The target is NlpC, a lipoprotein from Gammaproteobacteria, or possibly one domain of it. The site combines an arginine-rich stretch, a loop of serine and threonine, and patches of aromatic and leucine side chains. The binder is a 69-residue helical minibinder. All structures here are computer models, and all binding effects are predicted from them rather than measured.

Target sequence: MNVPLSSSPSFTNVYKEWKGTPYKLGGTTQKGIDCSAFVQVGFADVLNMQLPRTTAEQARKGKWVDIKALKKGDLVFFKTGRRLRHVGIYMGNSEFLHASTSQGVMISNLKNPYWQRTYWQARRITP

Starting binder: DPELERYMRRQERLEEMSDREYKRFMFRLRRKFREDPEFRRKFLEIMPDGPLLQMQVFEREHPGEEDEG

Predicted complex (target, then binder):
Amino acid sequence: MNVPLSSSPSFTNVYKEWKGTPYKLGGTTQKGIDCSAFVQVGFADVLNMQLPRTTAEQARKGKWVDIKALKKGDLVFFKTGRRLRHVGIYMGNSEFLHASTSQGVMISNLKNPYWQRTYWQARRITP
Amino acid sequence: DPELERYMRRQERLEEMSDREYKRFMFRLRRKFREDPEFRRKFLEIMPDGPLLQMQVFEREHPGEEDEG
Repeated sequence: MNVPLSSSPSFTNVYKEWKGTPYKLGGTTQKGIDCSAFVQVGFADVLNMQLPRTTAEQARKGKWVDIKALKKGDLVFFKTGRRLRHVGIYMGNSEFLHASTSQGVMISNLKNPYWQRTYWQARRITP
Repeated sequence: DPELERYMRRQERLEEMSDREYKRFMFRLRRKFREDPEFRRKFLEIMPDGPLLQMQVFEREHPGEEDEG
């Protein structure tokens, strides 16, 4: 049984595989994916965890985490419109991995004024 | 740009709008995006997530509808 060295699951590898995948509401594939489905992919691949399908359900899972206590793998949530919520995976150094509605799967920064203004909460999900 | 700022202030308050106000604003925003591509580009540079998704959700809720004028 060989140990997979270069294919070890990590959120960095999820980003490399999915980078630029376009956003599609309700999407679940590399032809188009929404924010909560992308988080599902990341958690399944990296942590062998199944998360709920929707952002609303994901926002109620795990333990609340203060923004100053964020750690890699925490979920970060945003209020991006009328009854619209957005979710990404914290990567450290104020960065988060997500499926952007305008730019597809990418890394964005919590210090960006838009993401600061829309920030809602964070959750830590552990087995 | 005063017009851009006016639309952005409304976009930031979508959660506070009544259903009627929301519907009216979304029709206006959609028309503005269609009629003025430079406005759309500038708008989305400042608000990269949210507006396009909101418009997609709006279209699903109101398929084929246009403002009655």

Each trial edits the reference, the best design so far, beginning with the starting binder. Edited residues belong to the binder, and the partners they touch belong to the target.

## Trial 1

In helix 4, Leu53 rests against the target's Tyr23, Leu25, Leu84 and Thr101, while Gln54 hydrogen-bonds to the Arg82 backbone. How would you rate L53Q/Q54H for binding?

Result: Very harmful, the prediction says. No reliable binding pose emerges. Polar glutamine probably suits that greasy patch poorly, though histidine may share the blame.

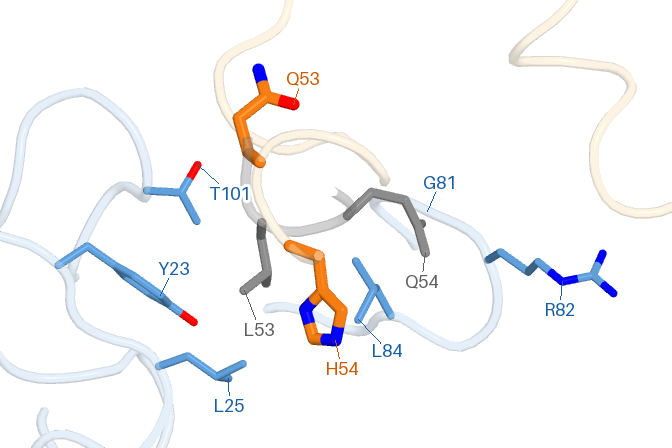
L53Q/Q54H overlaid on the reference pose near Tyr23, Leu25 and Arg82, with old side chains gray, new ones orange and target residues blue. The close-ups each come from a single predicted structure, whose polar contacts are dashed; some don't hold up in repeat predictions, and the text doesn't count them.

## Trial 2

Glu15 and Asp19 form salt bridges with Arg85 and Arg82 respectively, and Gly50 grazes the target. Assume E15I/D19E/G50L is introduced: is binding predicted to drop?

Result: Yes, it is predicted to drop sharply, leaving the binder's placement uncertain. Isoleucine cannot pair with arginine's charge, and leucine may crowd the space around position 50.

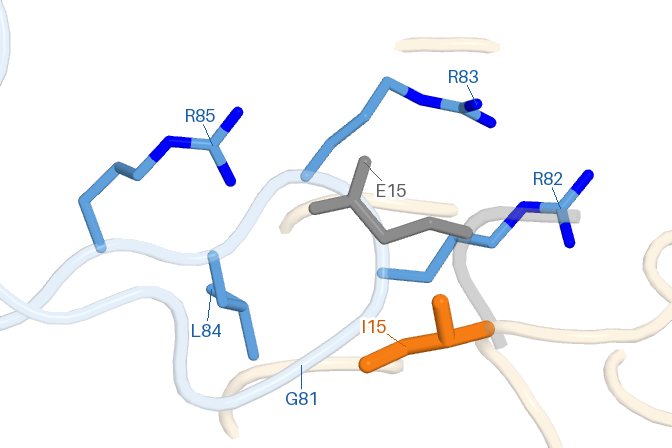
E15I beside target Arg82, Arg83 and Arg85.

## Trial 3

Leu14 lies against Arg82, Glu15 pairs with Arg85, and Arg60 hydrogen-bonds to the Leu25 backbone. What do you predict L14K/E15R/R60P does to target engagement?

Result: Much weaker engagement is expected, with no convincing pose. The target's arginines probably repel the new positive charges, and proline may disrupt helix 4.

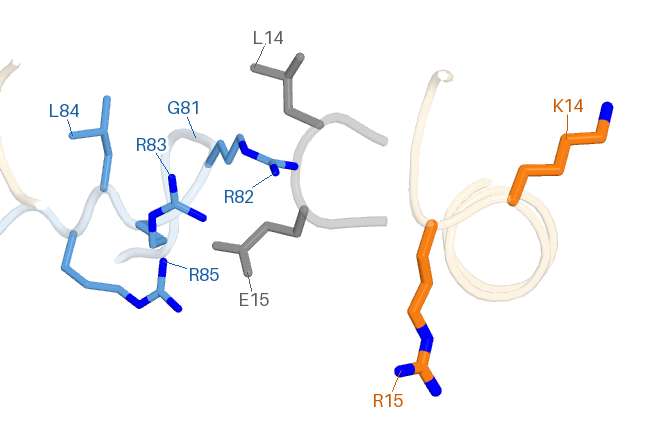
L14K/E15R overlaid on the reference pose near target Arg82, Arg83 and Arg85.

## Trial 4

Glu12 pairs with Arg117 and Glu15 with Arg85, while Gln54 sits against Arg82 and Leu84. What does E12I/E15F/Q54Y do to affinity?

Result: It greatly reduces predicted affinity, and the modelled complex is unreliable. Removing the arginines' acidic partners is a plausible cause, as is tyrosine's bulk.

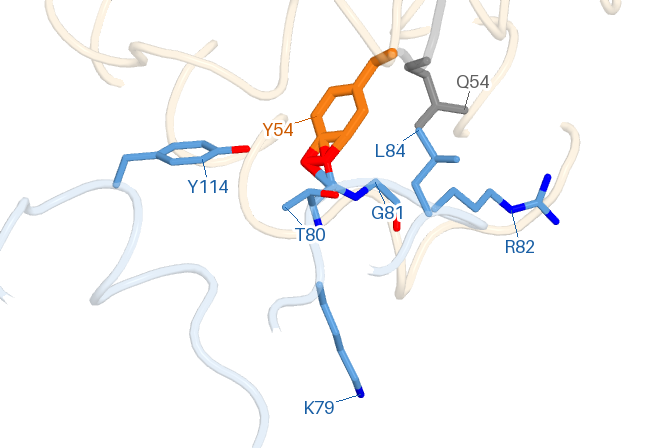
Q54Y among target Thr80, Arg82, Leu84 and Tyr114.

## Trial 5

Tyr22 leans on Arg82. Pro48 touches Tyr114, and its backbone bonds to Ser102. How does Y22W/P48T rate as a modification?

Result: Most likely very harmful, as the prediction settles on no clear pose. Proline's rigidity may help shape the binder's loop, or tryptophan may fit poorly.

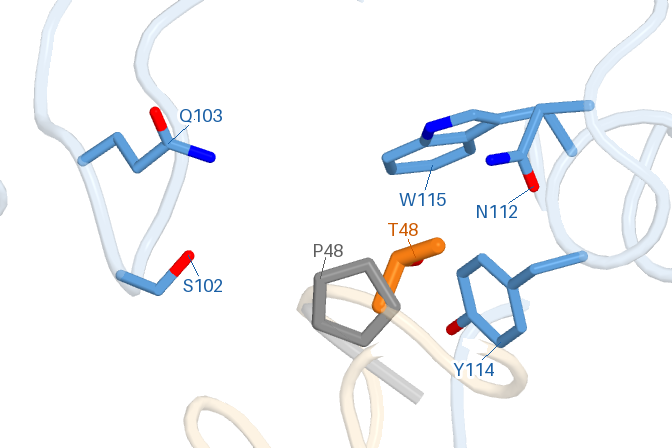
P48T near target Ser102, Tyr114 and Trp115.

## Trial 6

Leu14 contacts Arg82, Glu15 reaches Arg82, Arg83 and Arg85, and Met47 lies against Tyr114. Suppose L14I/E15D/M47A is made: is binding predicted to fall?

Result: No, it is predicted to rise, and this variant becomes the reference. Ile14 adds contact with Gly81, Asp15 keeps the Arg85 salt bridge and Arg83 backbone bond, and Ala47 still touches Tyr114. Elsewhere, binder Asp19 gains a salt bridge to Arg83, while binder Gln54 loses some packing. Shorter side chains may hold the same partners with less flexibility, but no edit can be credited alone.

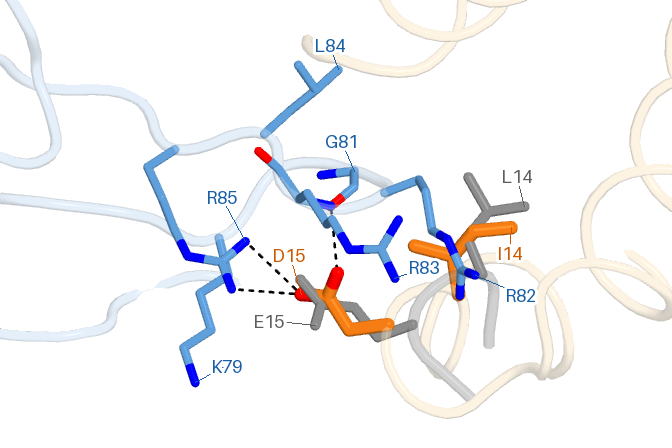
L14I/E15D beside target Gly81, Arg82, Arg83 and Arg85.

## Trial 7

Ile14 rests on Gly81 and Arg82. Asp49 hydrogen-bonds to Ser100 and Thr101, beside Tyr114 and Trp115. What consequence do you expect from I14G/D49E?

Result: Stronger engagement is predicted, and both edits join the reference. Gly14 gives up packing but keeps its backbone bond to Arg82. Glu49 bonds to Ser100, Thr101 and now Ser102, suggesting that the longer acid better spans this hydroxyl-rich loop. The binder's Met8, Gln11 and Gly50 also make new contacts, which may contribute.

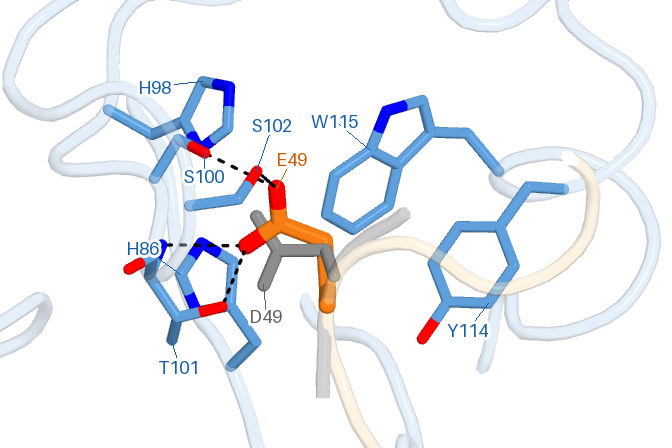
D49E beside target Ser100, Thr101, Ser102, Tyr114 and Trp115.

## Trial 8

Pro48 and Gly50 both contact Tyr114, and between them Glu49 bonds to the target's hydroxyl-rich loop. How would you rate P48Q/E49L/G50W?

Result: It is predicted to be very harmful, with no dependable pose. Leucine cannot make glutamate's side-chain hydrogen bonds, and the flanking edits may distort the turn into helix 4.

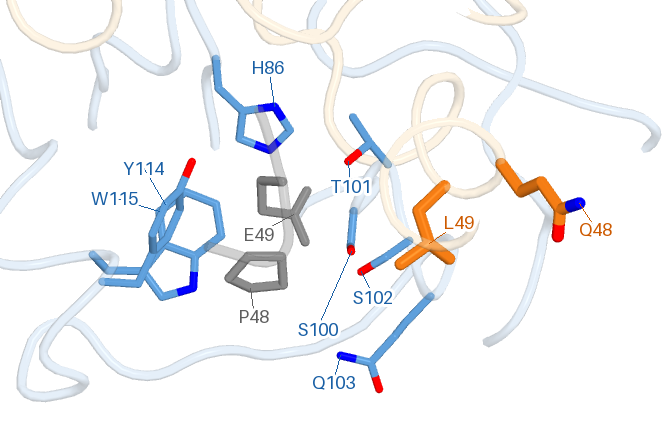
P48Q/E49L overlaid on the reference pose near target Ser100, Ser102 and Tyr114.

## Trial 9

Met8 lies along Arg117, Leu53 covers Tyr23, Leu25 and Leu84, and Val57 skims those two leucines. With M8N/L53F/V57L, is binding predicted to drop?

Result: Yes, it is predicted to drop. Asn8 hardly reaches Arg117, Phe53 keeps the patch and adds Thr101, and Leu57 stays peripheral. Losing methionine's packing may outweigh anything the ring adds.

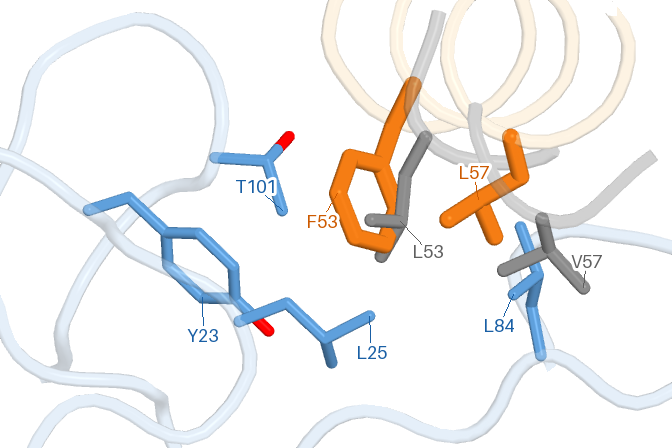
L53F/V57L against target Tyr23, Leu25, Leu84 and Thr101.

## Trial 10

Glu49 bonds to Ser100, Thr101 and Ser102, while Leu53 occupies the hydrophobic patch. Can you predict how E49D/L53Y affects engagement?

Result: Modelled engagement is far weaker. Asp49 misses Ser102, Tyr53 keeps the patch and adds Thr101, and the binder's Met8 and Ile46 lose contacts with Arg117. A shorter acid and a larger ring may together shift the binder.

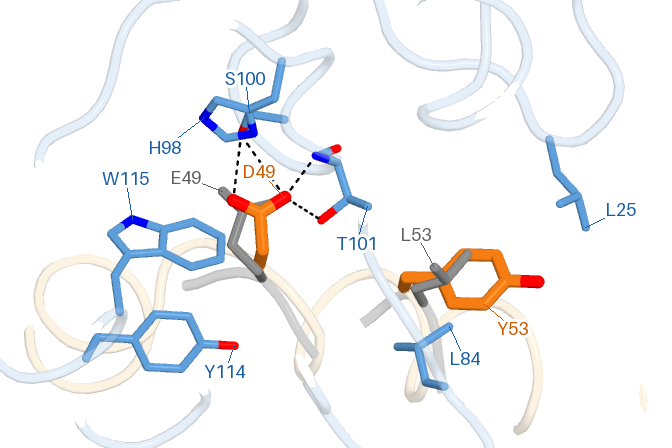
E49D/L53Y near target Leu25, Leu84, Ser100 and Thr101.

## Trial 11

Asp15 holds Arg85 and the Arg83 backbone, and Glu49 spans Ser100 to Ser102. Put simply, what does D15S/E49D do to affinity?

Result: It cuts predicted affinity steeply. Ser15 only brushes Arg82, and Asp49 loses the bonds to the loop's hydroxyls. Weakening both polar anchors probably explains the fall.

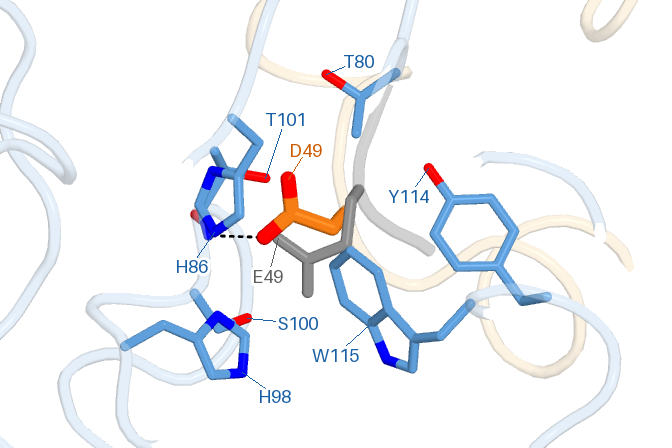
E49D near target Ser100, Thr101, Tyr114 and Trp115.

## Trial 12

Met8 touches Arg117, Gln11 hydrogen-bonds to the Thr80 backbone, and Asp15 pairs with Arg85. What rating would you give M8L/Q11F/D15E?

Result: Very harmful in the prediction, with no trustworthy pose. Glu15 reaches Arg85 in the starting binder, so suspicion falls more on the other edits, especially phenylalanine, which cannot replace glutamine's hydrogen bond.

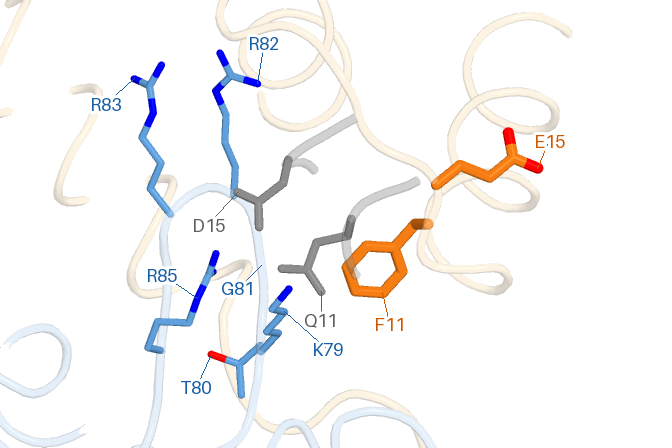
Q11F/D15E overlaid on the reference pose near target Thr80, Arg83 and Arg85.

## Trial 13

Glu12 pairs with Arg117 and touches Thr118, while Ala47 and Gly50 contact Tyr114. Assume E12L/A47F/G50A is introduced: should predicted binding fall?

Result: Yes, a large fall is predicted. Leu12 touches Arg117 without a salt bridge, Phe47 stays on Tyr114, and Ala50 meets Thr80 but loses the backbone bond to Tyr114. The binder's Gly14 and Gln54 also lose bonds to Arg82, suggesting that lost charge and added bulk disturb the wider fit.

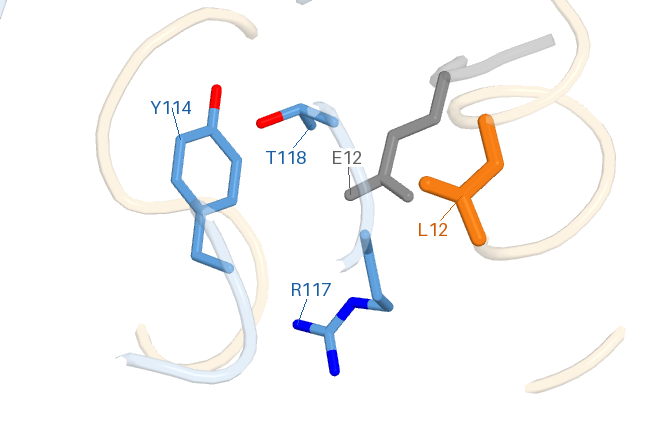
E12L beside target Tyr114, Arg117 and Thr118.

## Trial 14

The Ile46 backbone bonds to Arg117, while Gln56 and Arg60 only graze Leu25. What follows for engagement from I46Q/Q56V/R60F?

Result: Far weaker engagement is predicted, and the binder has no clear placement. The contacts do not explain so large an effect.

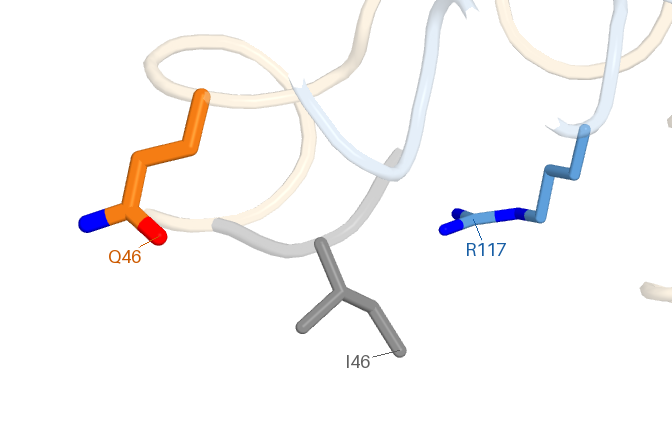
I46Q overlaid on the reference pose beside target Arg117.

## Trial 15

Ile46 bonds through its backbone to Arg117, Pro48 meets Tyr114, and Leu53 covers the hydrophobic patch. What does I46E/P48S/L53Q do to affinity?

Result: It greatly lowers expected affinity, leaving no credible pose. Making these nonpolar residues polar probably costs packing. This echoes trial 1, although neither trial isolates L53Q.

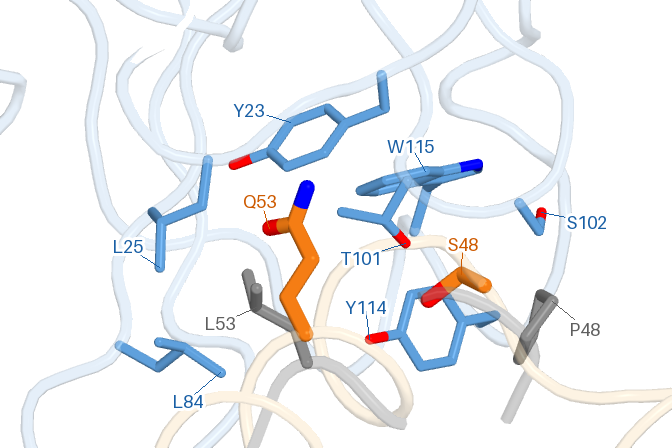
P48S/L53Q overlaid on the reference pose near target Tyr23, Leu25, Leu84 and Tyr114.

## Trial 16

Gln11 bonds to the Thr80 backbone, and Asp19 pairs with Arg82. How would you judge Q11S/D19W for binding?

Result: It is computed to be very harmful. Both new residues make only glancing contact, and binder Gly50 loses its bond to Tyr114. Serine is probably too short, and tryptophan offers arginine no opposite charge.

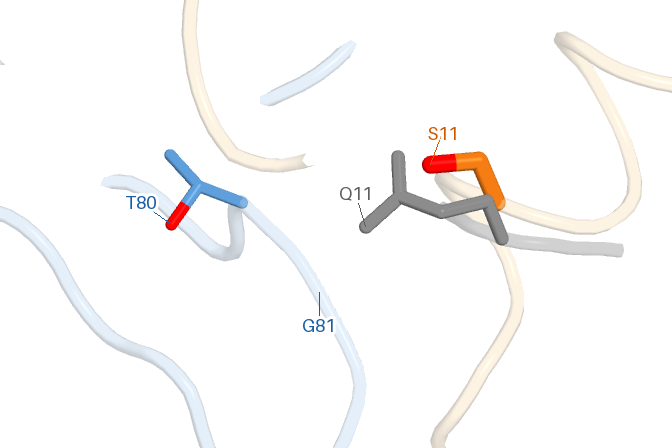
Q11S near target Thr80 and Gly81.

## Trial 17

Gln11 reaches Thr80, Glu49 spans Ser100 to Ser102, and Leu53 touches Tyr23, Leu25 and Leu84. Given Q11N/E49D/L53I, is binding predicted to drop?

Result: Yes, it is predicted to drop heavily. Asn11 loses the Thr80 bond, Asp49 misses both serines, and Ile53 trades Leu25 for Thr101. Each edit preserves chemical character, so reach and shape appear to matter too.

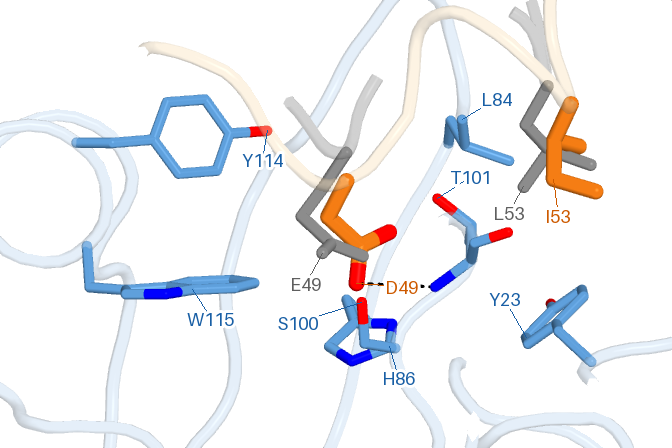
E49D/L53I among target Tyr23, Leu84, Thr101 and Tyr114.

## What this target wants

The best design comes from trial 7. It carries L14G/E15D/M47A/D49E relative to the starting binder and is predicted to bind far better.

Final binder: DPELERYMRRQERGDEMSDREYKRFMFRLRRKFREDPEFRRKFLEIAPEGPLLQMQVFEREHPGEEDEG

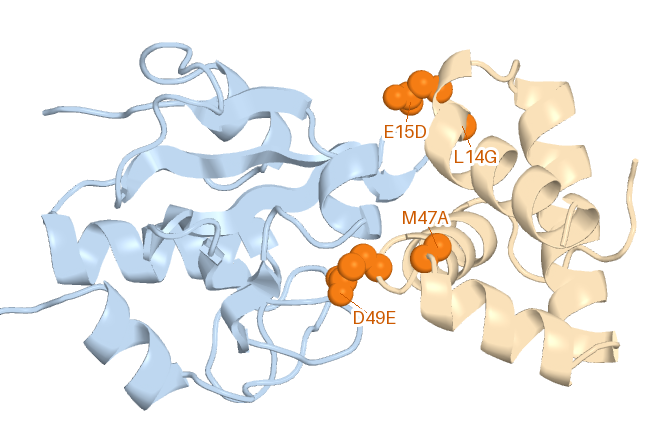
The final complex, with the target pale blue, the binder pale orange and side chains that differ from the start as orange spheres.

Because edits always come in groups, the preferences at single positions are inferences. The predictions favor acids at binder positions 12, 15 and 19, facing the target's Arg117, Arg85 and Arg82. They also favor sufficient reach: glutamate at 49 for the Ser100 to Ser102 loop, glutamine at 11 for the Thr80 backbone, and methionine at 8 along Arg117.

Leucine at binder position 53 suits the patch of Tyr23, Leu25 and Leu84, and the compact Ala47, Pro48 and Gly50 fit around target Tyr114. Glycine suffices at 14, where the backbone makes the bond. The predictions argue against removing or reversing the acidic charges, shortening residues 11 or 49, enlarging Gly50, replacing Pro48, or putting a polar side chain at 53.